Mutating an antibody Fv against Dyella monticola polyhydroxyalkanoic acid synthase

This site on polyhydroxyalkanoic acid synthase from Dyella monticola posed a mixed chemical problem: a binder had to cover exposed leucine, methionine, proline and phenylalanine side chains while accommodating charged residues beside them. All structures and outcomes here were computed, and none was checked by experiment.

Target sequence: MPSIDIRRPHQLSSAEAHAVIDKVAARMREKFDVQTQWQNEALTFQRPGINGKIAINSDEIHVSAQLGMLLSPLKSMIEQEIRRKLDEHFG

Starting design: VH: EVKLLESGPGLVAPSESLSITCTISGFSRTDLVVSWIRQPPGKGLEWLGVIFFVEVKLFNSLFKSRLSITRDNSKSQVFLEMDSLQTDDTAMYYCAKLEEEPYFQYWGQGTSVTVSS VL: EIVMTQSPKFMSTSIGDRVNITCKATQNIEDYLTWYQQKPGQSPQALIFLASKRLTGVPARFTGSGSGTDFTLTINNVKSEDLADYFCLQNYGDTYTFGSGTKLEIK

Backbone model:
């Protein structure tokens, strides 16, 4: 099963990190038709064939996801979109 | 059972554009994930591109600059547009649907496209 | 770009024989390989996916093997209805790539 693992250092406050992740989530909902839900300091994003999480740790944002076989060709596109949205808000 | 039917122009002049419609009917268990494949006369299969749910698309890099794949969910149709056709674009054009597994499970019968003056 | 090299291009065989068709990838594709059969005048149909998983309705005489870069479709006890072109397809990368095809004729 293809997987995504992105770790991005950050020095944002919790509120700032939540705001950035909300923007990533909105883009993920729009482009990849996922449902998103906050659970404490992690946002889950899920649909048939995509199951992932964006976690806020004290010094990094950690994105992890598993892709089903049908959607495995989209791994690079999903990774690039998440990185692009994170980069937009980290400068 | 899912059925696919391609509808295209048959004959296209060089340098013109191609438009093919794939109409999907029957019961489908999954999102409308449709791929386009072509086969020049007497030759092998050539993958062109795929459209996933929510307008997410992948293209064969050799054709990417000339291809557009779109869909109309209300009509269960997927469209292939190809620009700047040349004689070596003459082929049978197929649409094919993926279900839950990563293979082309349902194929249309194909539509023949000839590029000629 | 992942290139699939398929061999042989042409094979003539007799009913009852065993036939091996191979595909070699230019890089490791794990088991992300599907075999297709295209009978004369028809659209292709999948036989085996994920290198070795036979689709429902496909005769047991068709077997797939291999992983990584080297893959084989074996047809045991060839029958007249096996007259077809055979293609492999990789779906490991962010594009799909067909092998060049094998034309199987029955003597």

Numbering is sequential along each chain. Binder residues are marked VH or VL, and unmarked residues belong to the target.

Round 1 combined VH E101K with VL G93N, D94I and Y96L. VH Glu101 had grazed Leu70, VL Gly93 and Asp94 had brushed Pro73, and VL Tyr96 had packed against that proline. The variant ranked far worse than the start and was dropped. It could not be placed reliably on the target, so no contacts explained the loss.

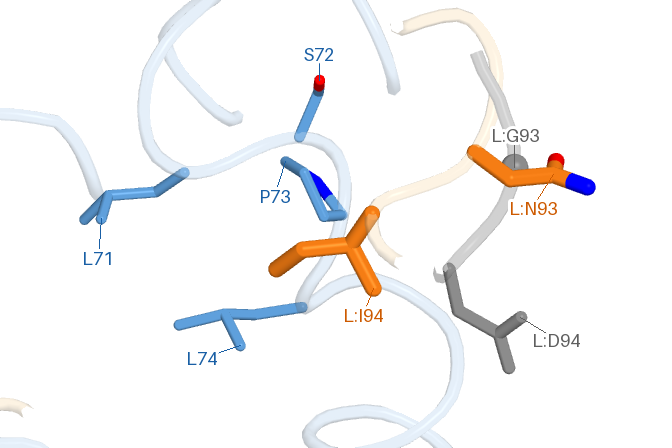
VL D94I and G93N are overlaid on the earlier pose near Ser72 and Pro73, with old side chains gray, new ones orange and target residues blue. Here and below, any dashes link polar atoms that lie close in one sampled model; some don't hold up in repeat predictions, and the text doesn't count them.

Round 2 tried VH F52Y and E99T with VL Y32I and G93S. VH Phe52 had rested on Leu71 and Leu74, and VL Tyr32 on Met69, while VH Glu99 and VL Gly93 had skimmed Leu70 and Pro73, respectively. Predicted affinity increased, and this became the working design. VH Tyr52 added Leu70 to its contacts, and the other mutated positions kept their partners. Elsewhere, VH Pro102 reached Leu70, and VH Glu55 paired with Arg27 but approached the like-charged Glu30. VH Asp31 lost its salt bridge to Arg47, and VH Phe53 left Phe32 and Leu74. Fuller coverage of Leu70 may have helped, but no mutation was isolated.

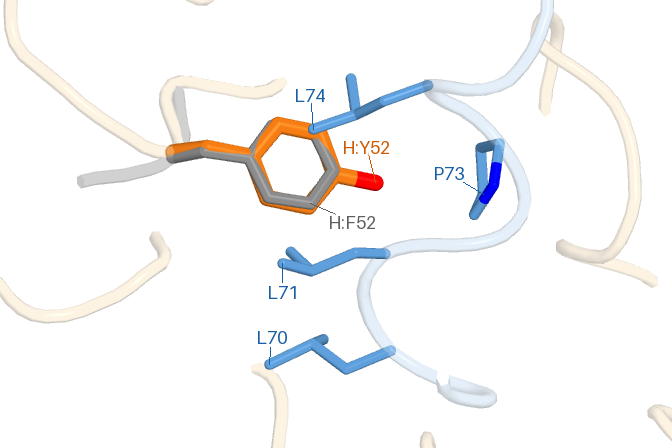
VH F52Y is shown with Leu70, Leu71, Pro73 and Leu74.

Round 3 made VL Y92F, S93A, D94E and Y96V. All the old residues had bordered Pro73, though only VL Tyr96 packed firmly. The variant scored below the working design. VL Phe92 and Val96 made no lasting contact, and VL Glu94 only brushed the surface. Valine was probably too short to replace an aromatic ring against the proline.

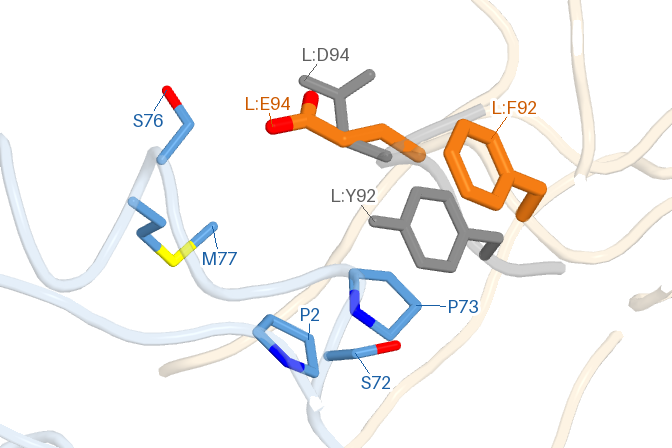
VL D94E and Y92F appear with Pro2, Ser72, Pro73, Ser76 and Met77.

Round 4 paired VH V56I with VL Y92W. VH Val56 had nestled among Lys31, Phe32, Leu74 and Met77, and VL Tyr92 had lightly touched Pro2, Ser72 and Pro73. This variant was predicted to bind worse. VH Ile56 lost Lys31, VL Trp92 lost Pro2, and the salt bridge to Arg27 disappeared. The extra bulk may have shifted the fit.

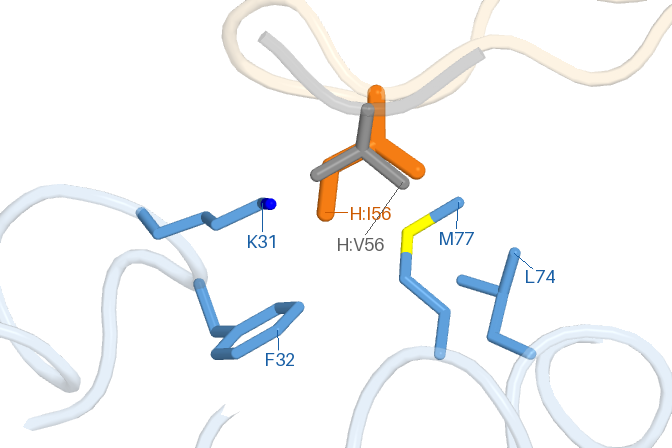
VH V56I is drawn among Lys31, Phe32, Leu74 and Met77.

Round 5 introduced VH V54K and E55D. VH Val54 had no stable contact by then, while VH Glu55 lay near both Arg27 and Glu30. The pair ranked better and was carried into the working design. VH Lys54 hydrogen-bonded to the Glu30 backbone and packed against Asp33. The shorter VH Asp55 gave up both the salt bridge and the like-charge encounter, and VH Phe53 regained Phe32 and Leu74. Adding a positive charge and withdrawing a negative one plausibly suited this acidic edge.

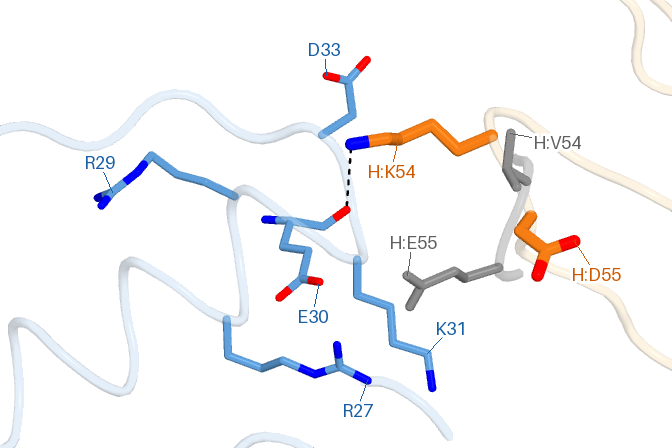
VH V54K and E55D are shown near Arg27, Glu30 and Asp33.

Round 6 brought together VH R29F and L32A with VL E30D and D94S. Neither VH residue had engaged the target, VL Glu30 had packed against Met1 and hydrogen-bonded to its backbone, and VL Asp94 had grazed Pro73 and Ser76. Predicted affinity was about unchanged, and the working design stayed. VL Asp30 lost Met1 while VH Pro102 gained Leu70, suggesting that the Met1 contact was dispensable or its loss was offset.

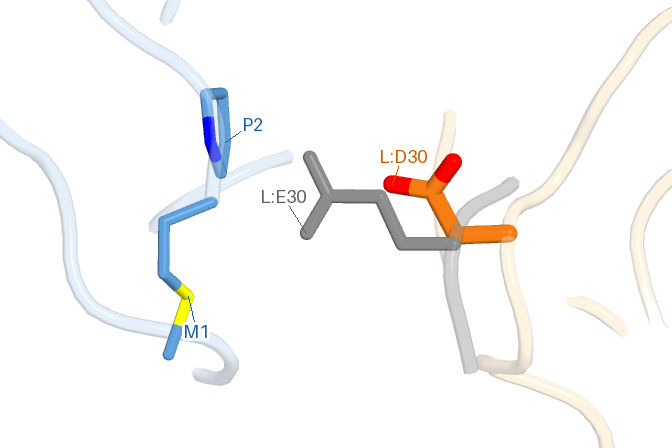
VL E30D appears with Met1 and Pro2.

Round 7 tested VH D31S and F53D with VL L50F and S93V. In the working design, VH Asp31 was again paired with Arg47, and VH Phe53 lay against Phe32, Arg47, Leu71 and Leu74. VL Leu50 covered Met69, and VL Ser93 skimmed Pro73. Predicted affinity decreased sharply. VH Asp53 took over the salt bridge but retained none of the ring's packing, and VH Lys54 lost its hydrogen bond. New contacts, including VL Val93 against Pro2 and Lys75, apparently could not repay the lost hydrophobic burial.

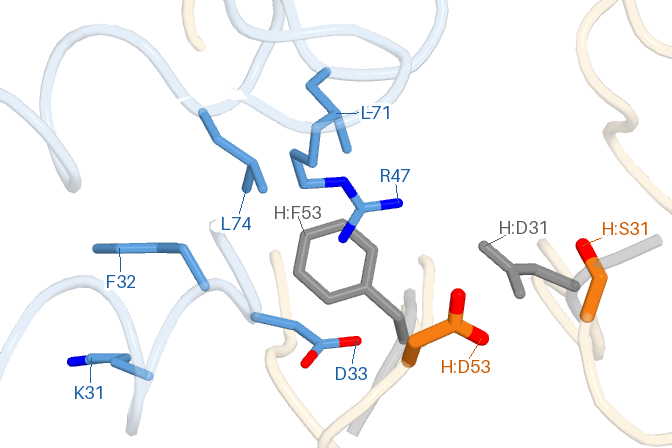
VH F53D and D31S are drawn with Phe32, Arg47, Leu71 and Leu74.

Round 8 made VH L58R and P102I, whose old side chains had covered Pro73 and Leu74 in the first case and Met69 in the second. The variant scored far below the working design. VH Arg58 merely grazed Pro73, whereas VH Ile102 kept Met69 and added Leu70. Placing a charge on a nonpolar patch seemed the likelier cost.

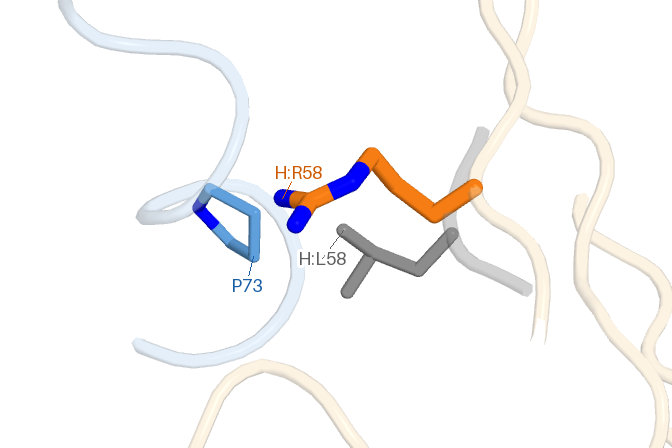
VH L58R is shown beside Pro73, with the old binder overlaid on the new pose.

Round 9 combined VL Y92Q and D94V. VL Tyr92 had by now settled against Pro2, with a backbone hydrogen bond to Ser72, and VL Asp94 had only its light contacts. The result ranked far worse. VL Val94 packed against Pro73, but VL Gln92 disengaged, VL Glu30 lost Met1 and VL Leu50 lost Met69. A broader loosening of VL may have been responsible.

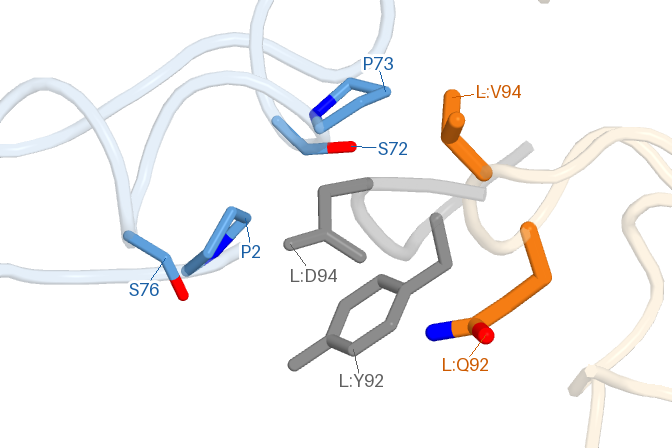
VL Y92Q and D94V appear with Pro2, Ser72, Pro73 and Ser76.

Round 10 tried VH L32H, at a position without stable contacts, and VL D94S, at the fringe of Pro73 and Ser76. It scored about level with the working design and was not kept. Contacts were unchanged, consistent with both old side chains contributing little.

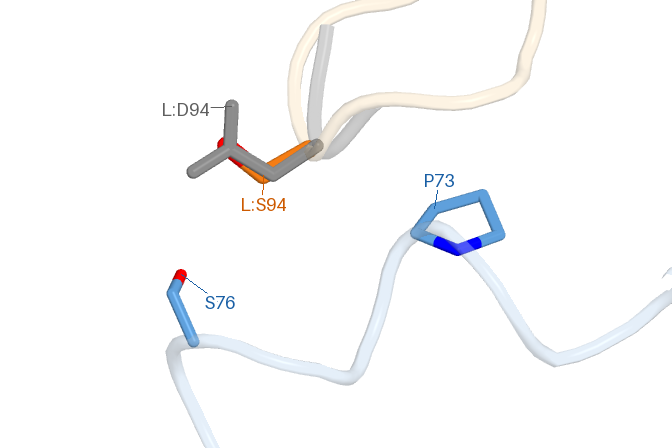
VL D94S is drawn beside Pro73 and Ser76.

Round 11 made VL D31N and Y96V. VL Asp31 had brushed Met69, and VL Tyr96 had leaned on Pro73. Predicted affinity decreased. Neither replacement held a contact, and VL Ile32 and Glu30 lost Met69 and Met1, respectively. As in round 3, removing the ring from Pro73 was a plausible cause.

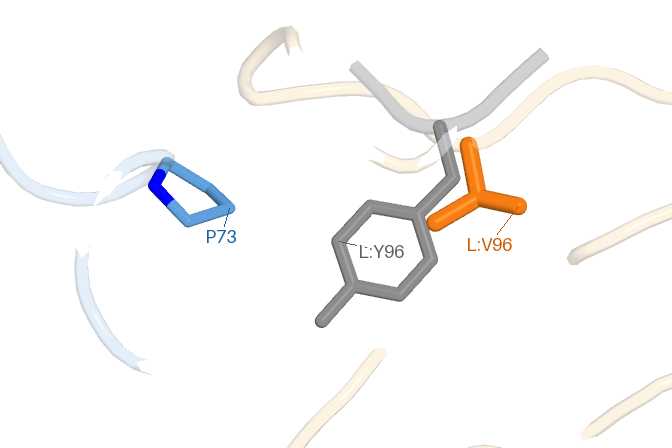
VL Y96V is shown with Pro73.

Round 12 joined VH K54L and P102F to VL D31H and Y96F. VH Lys54 had engaged Glu30 and Asp33, VH Pro102 and, faintly, VL Asp31 had met Met69, and VL Tyr96 had covered Pro73. The variant was predicted to bind far worse. No dependable pose emerged, leaving the cause unresolved.

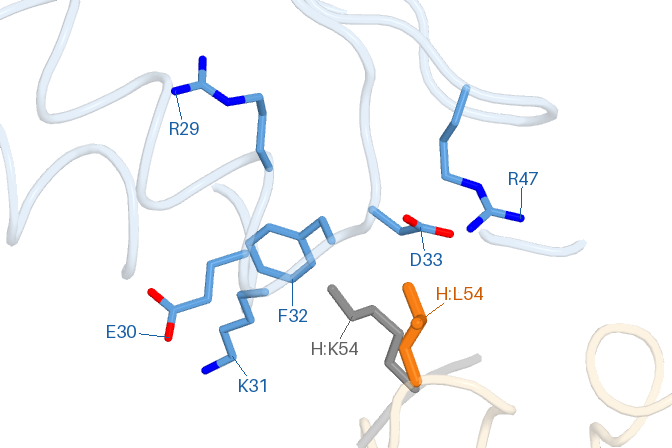
VH K54L is overlaid on the earlier pose near Glu30 and Asp33.

Round 13 introduced VH Y52D, F53K, V56R and E100Y. The first three positions had together covered Phe32, Leu71, Leu74 and Met77, while VH Glu100 had grazed Leu70. This combination ranked far worse. Its placement was uncertain, but burying charges against nonpolar side chains would be expected to cost heavily, because they must shed water.

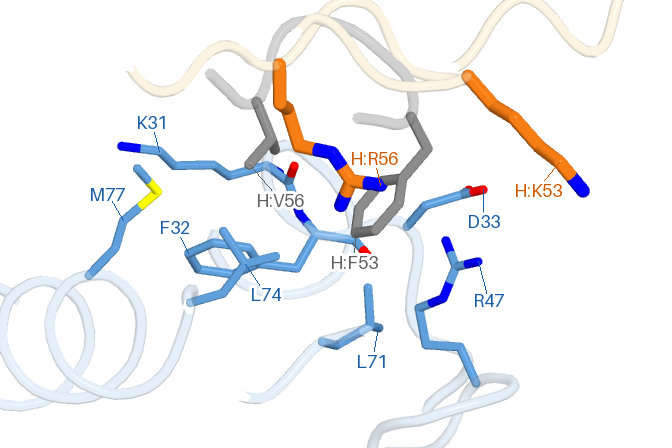
VH V56R and F53K are overlaid on the earlier pose near Phe32, Arg47, Leu74 and Met77.

Round 14 paired VH F53E with VL D94M, replacing the ring amid Phe32, Arg47, Leu71 and Leu74 and the aspartate bordering Pro73. Predicted affinity decreased steeply. No trustworthy pose was found, though the result fitted rounds 7 and 13, which also exchanged VH Phe53 for a charge.

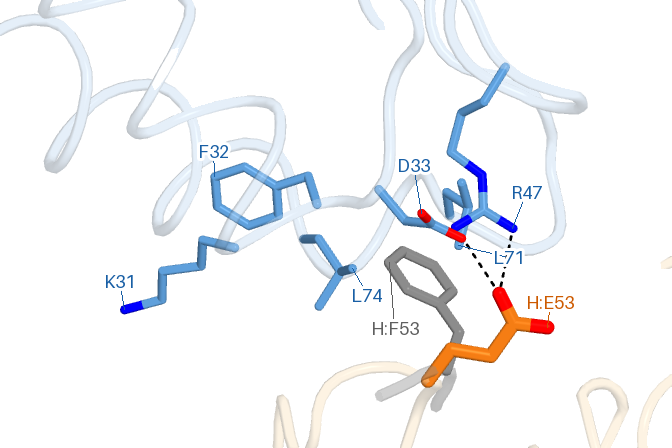
VH F53E appears with Phe32, Arg47, Leu71 and Leu74.

Round 15 combined VH D31E and P102I with VL Y92D and Y96F. The old residues had engaged, in order, Arg47, Met69, Pro2 with Ser72, and Pro73. The variant ranked about the same and was not adopted. VH Glu31 kept the salt bridge, VL Phe96 kept Pro73, and VH Ile102 spanned Met69, Leu70 and Pro73, while VL Asp92 disengaged. Extra VH packing may have offset VL losses resembling those of round 9.

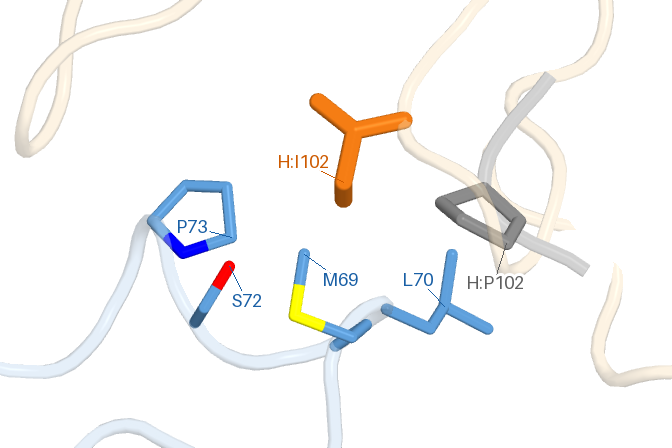
VH P102I is drawn with Met69, Leu70, Ser72 and Pro73.

The best design was that of round 5, carrying VH F52Y, V54K, E55D and E99T with VL Y32I and G93S. It ranked far better than the start, and its interface was predicted with confidence.

Final design: VH: EVKLLESGPGLVAPSESLSITCTISGFSRTDLVVSWIRQPPGKGLEWLGVIYFKDVKLFNSLFKSRLSITRDNSKSQVFLEMDSLQTDDTAMYYCAKLTEEPYFQYWGQGTSVTVSS VL: EIVMTQSPKFMSTSIGDRVNITCKATQNIEDILTWYQQKPGQSPQALIFLASKRLTGVPARFTGSGSGTDFTLTINNVKSEDLADYFCLQNYSDTYTFGSGTKLEIK

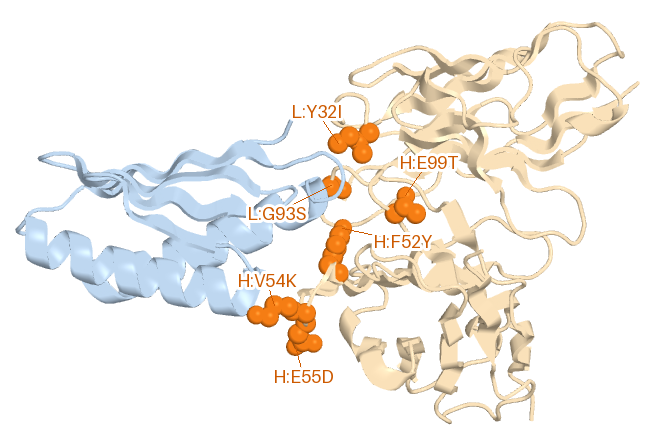
The final complex shows the target in pale blue, the binder in pale orange and the mutated side chains as orange spheres.

Overall, the predictions favored a hydrophobic core in CDR-H2, with aromatic rings at VH 52 and 53, valine at VH 56 and leucine at VH 58 covering Phe32, Leu71, Pro73, Leu74 and Met77. They also favored an aromatic ring at VL 96 against Pro73, and nonpolar side chains at VH 98, VH 102, VL 32 and VL 50 over Met69 and Leu70. Charge fitted at the rim, with an acid at VH 31 for Arg47 and VH Lys54, accompanied by VH Asp55, toward Glu30 and Asp33. Tyrosine was the safest choice at VL 92, though not indispensable. The changes to avoid, all inferred from combined mutations, were charges in the hydrophobic core, even one that formed a salt bridge, loss of the ring at VL 96, and possibly nonpolar residues at VL 94.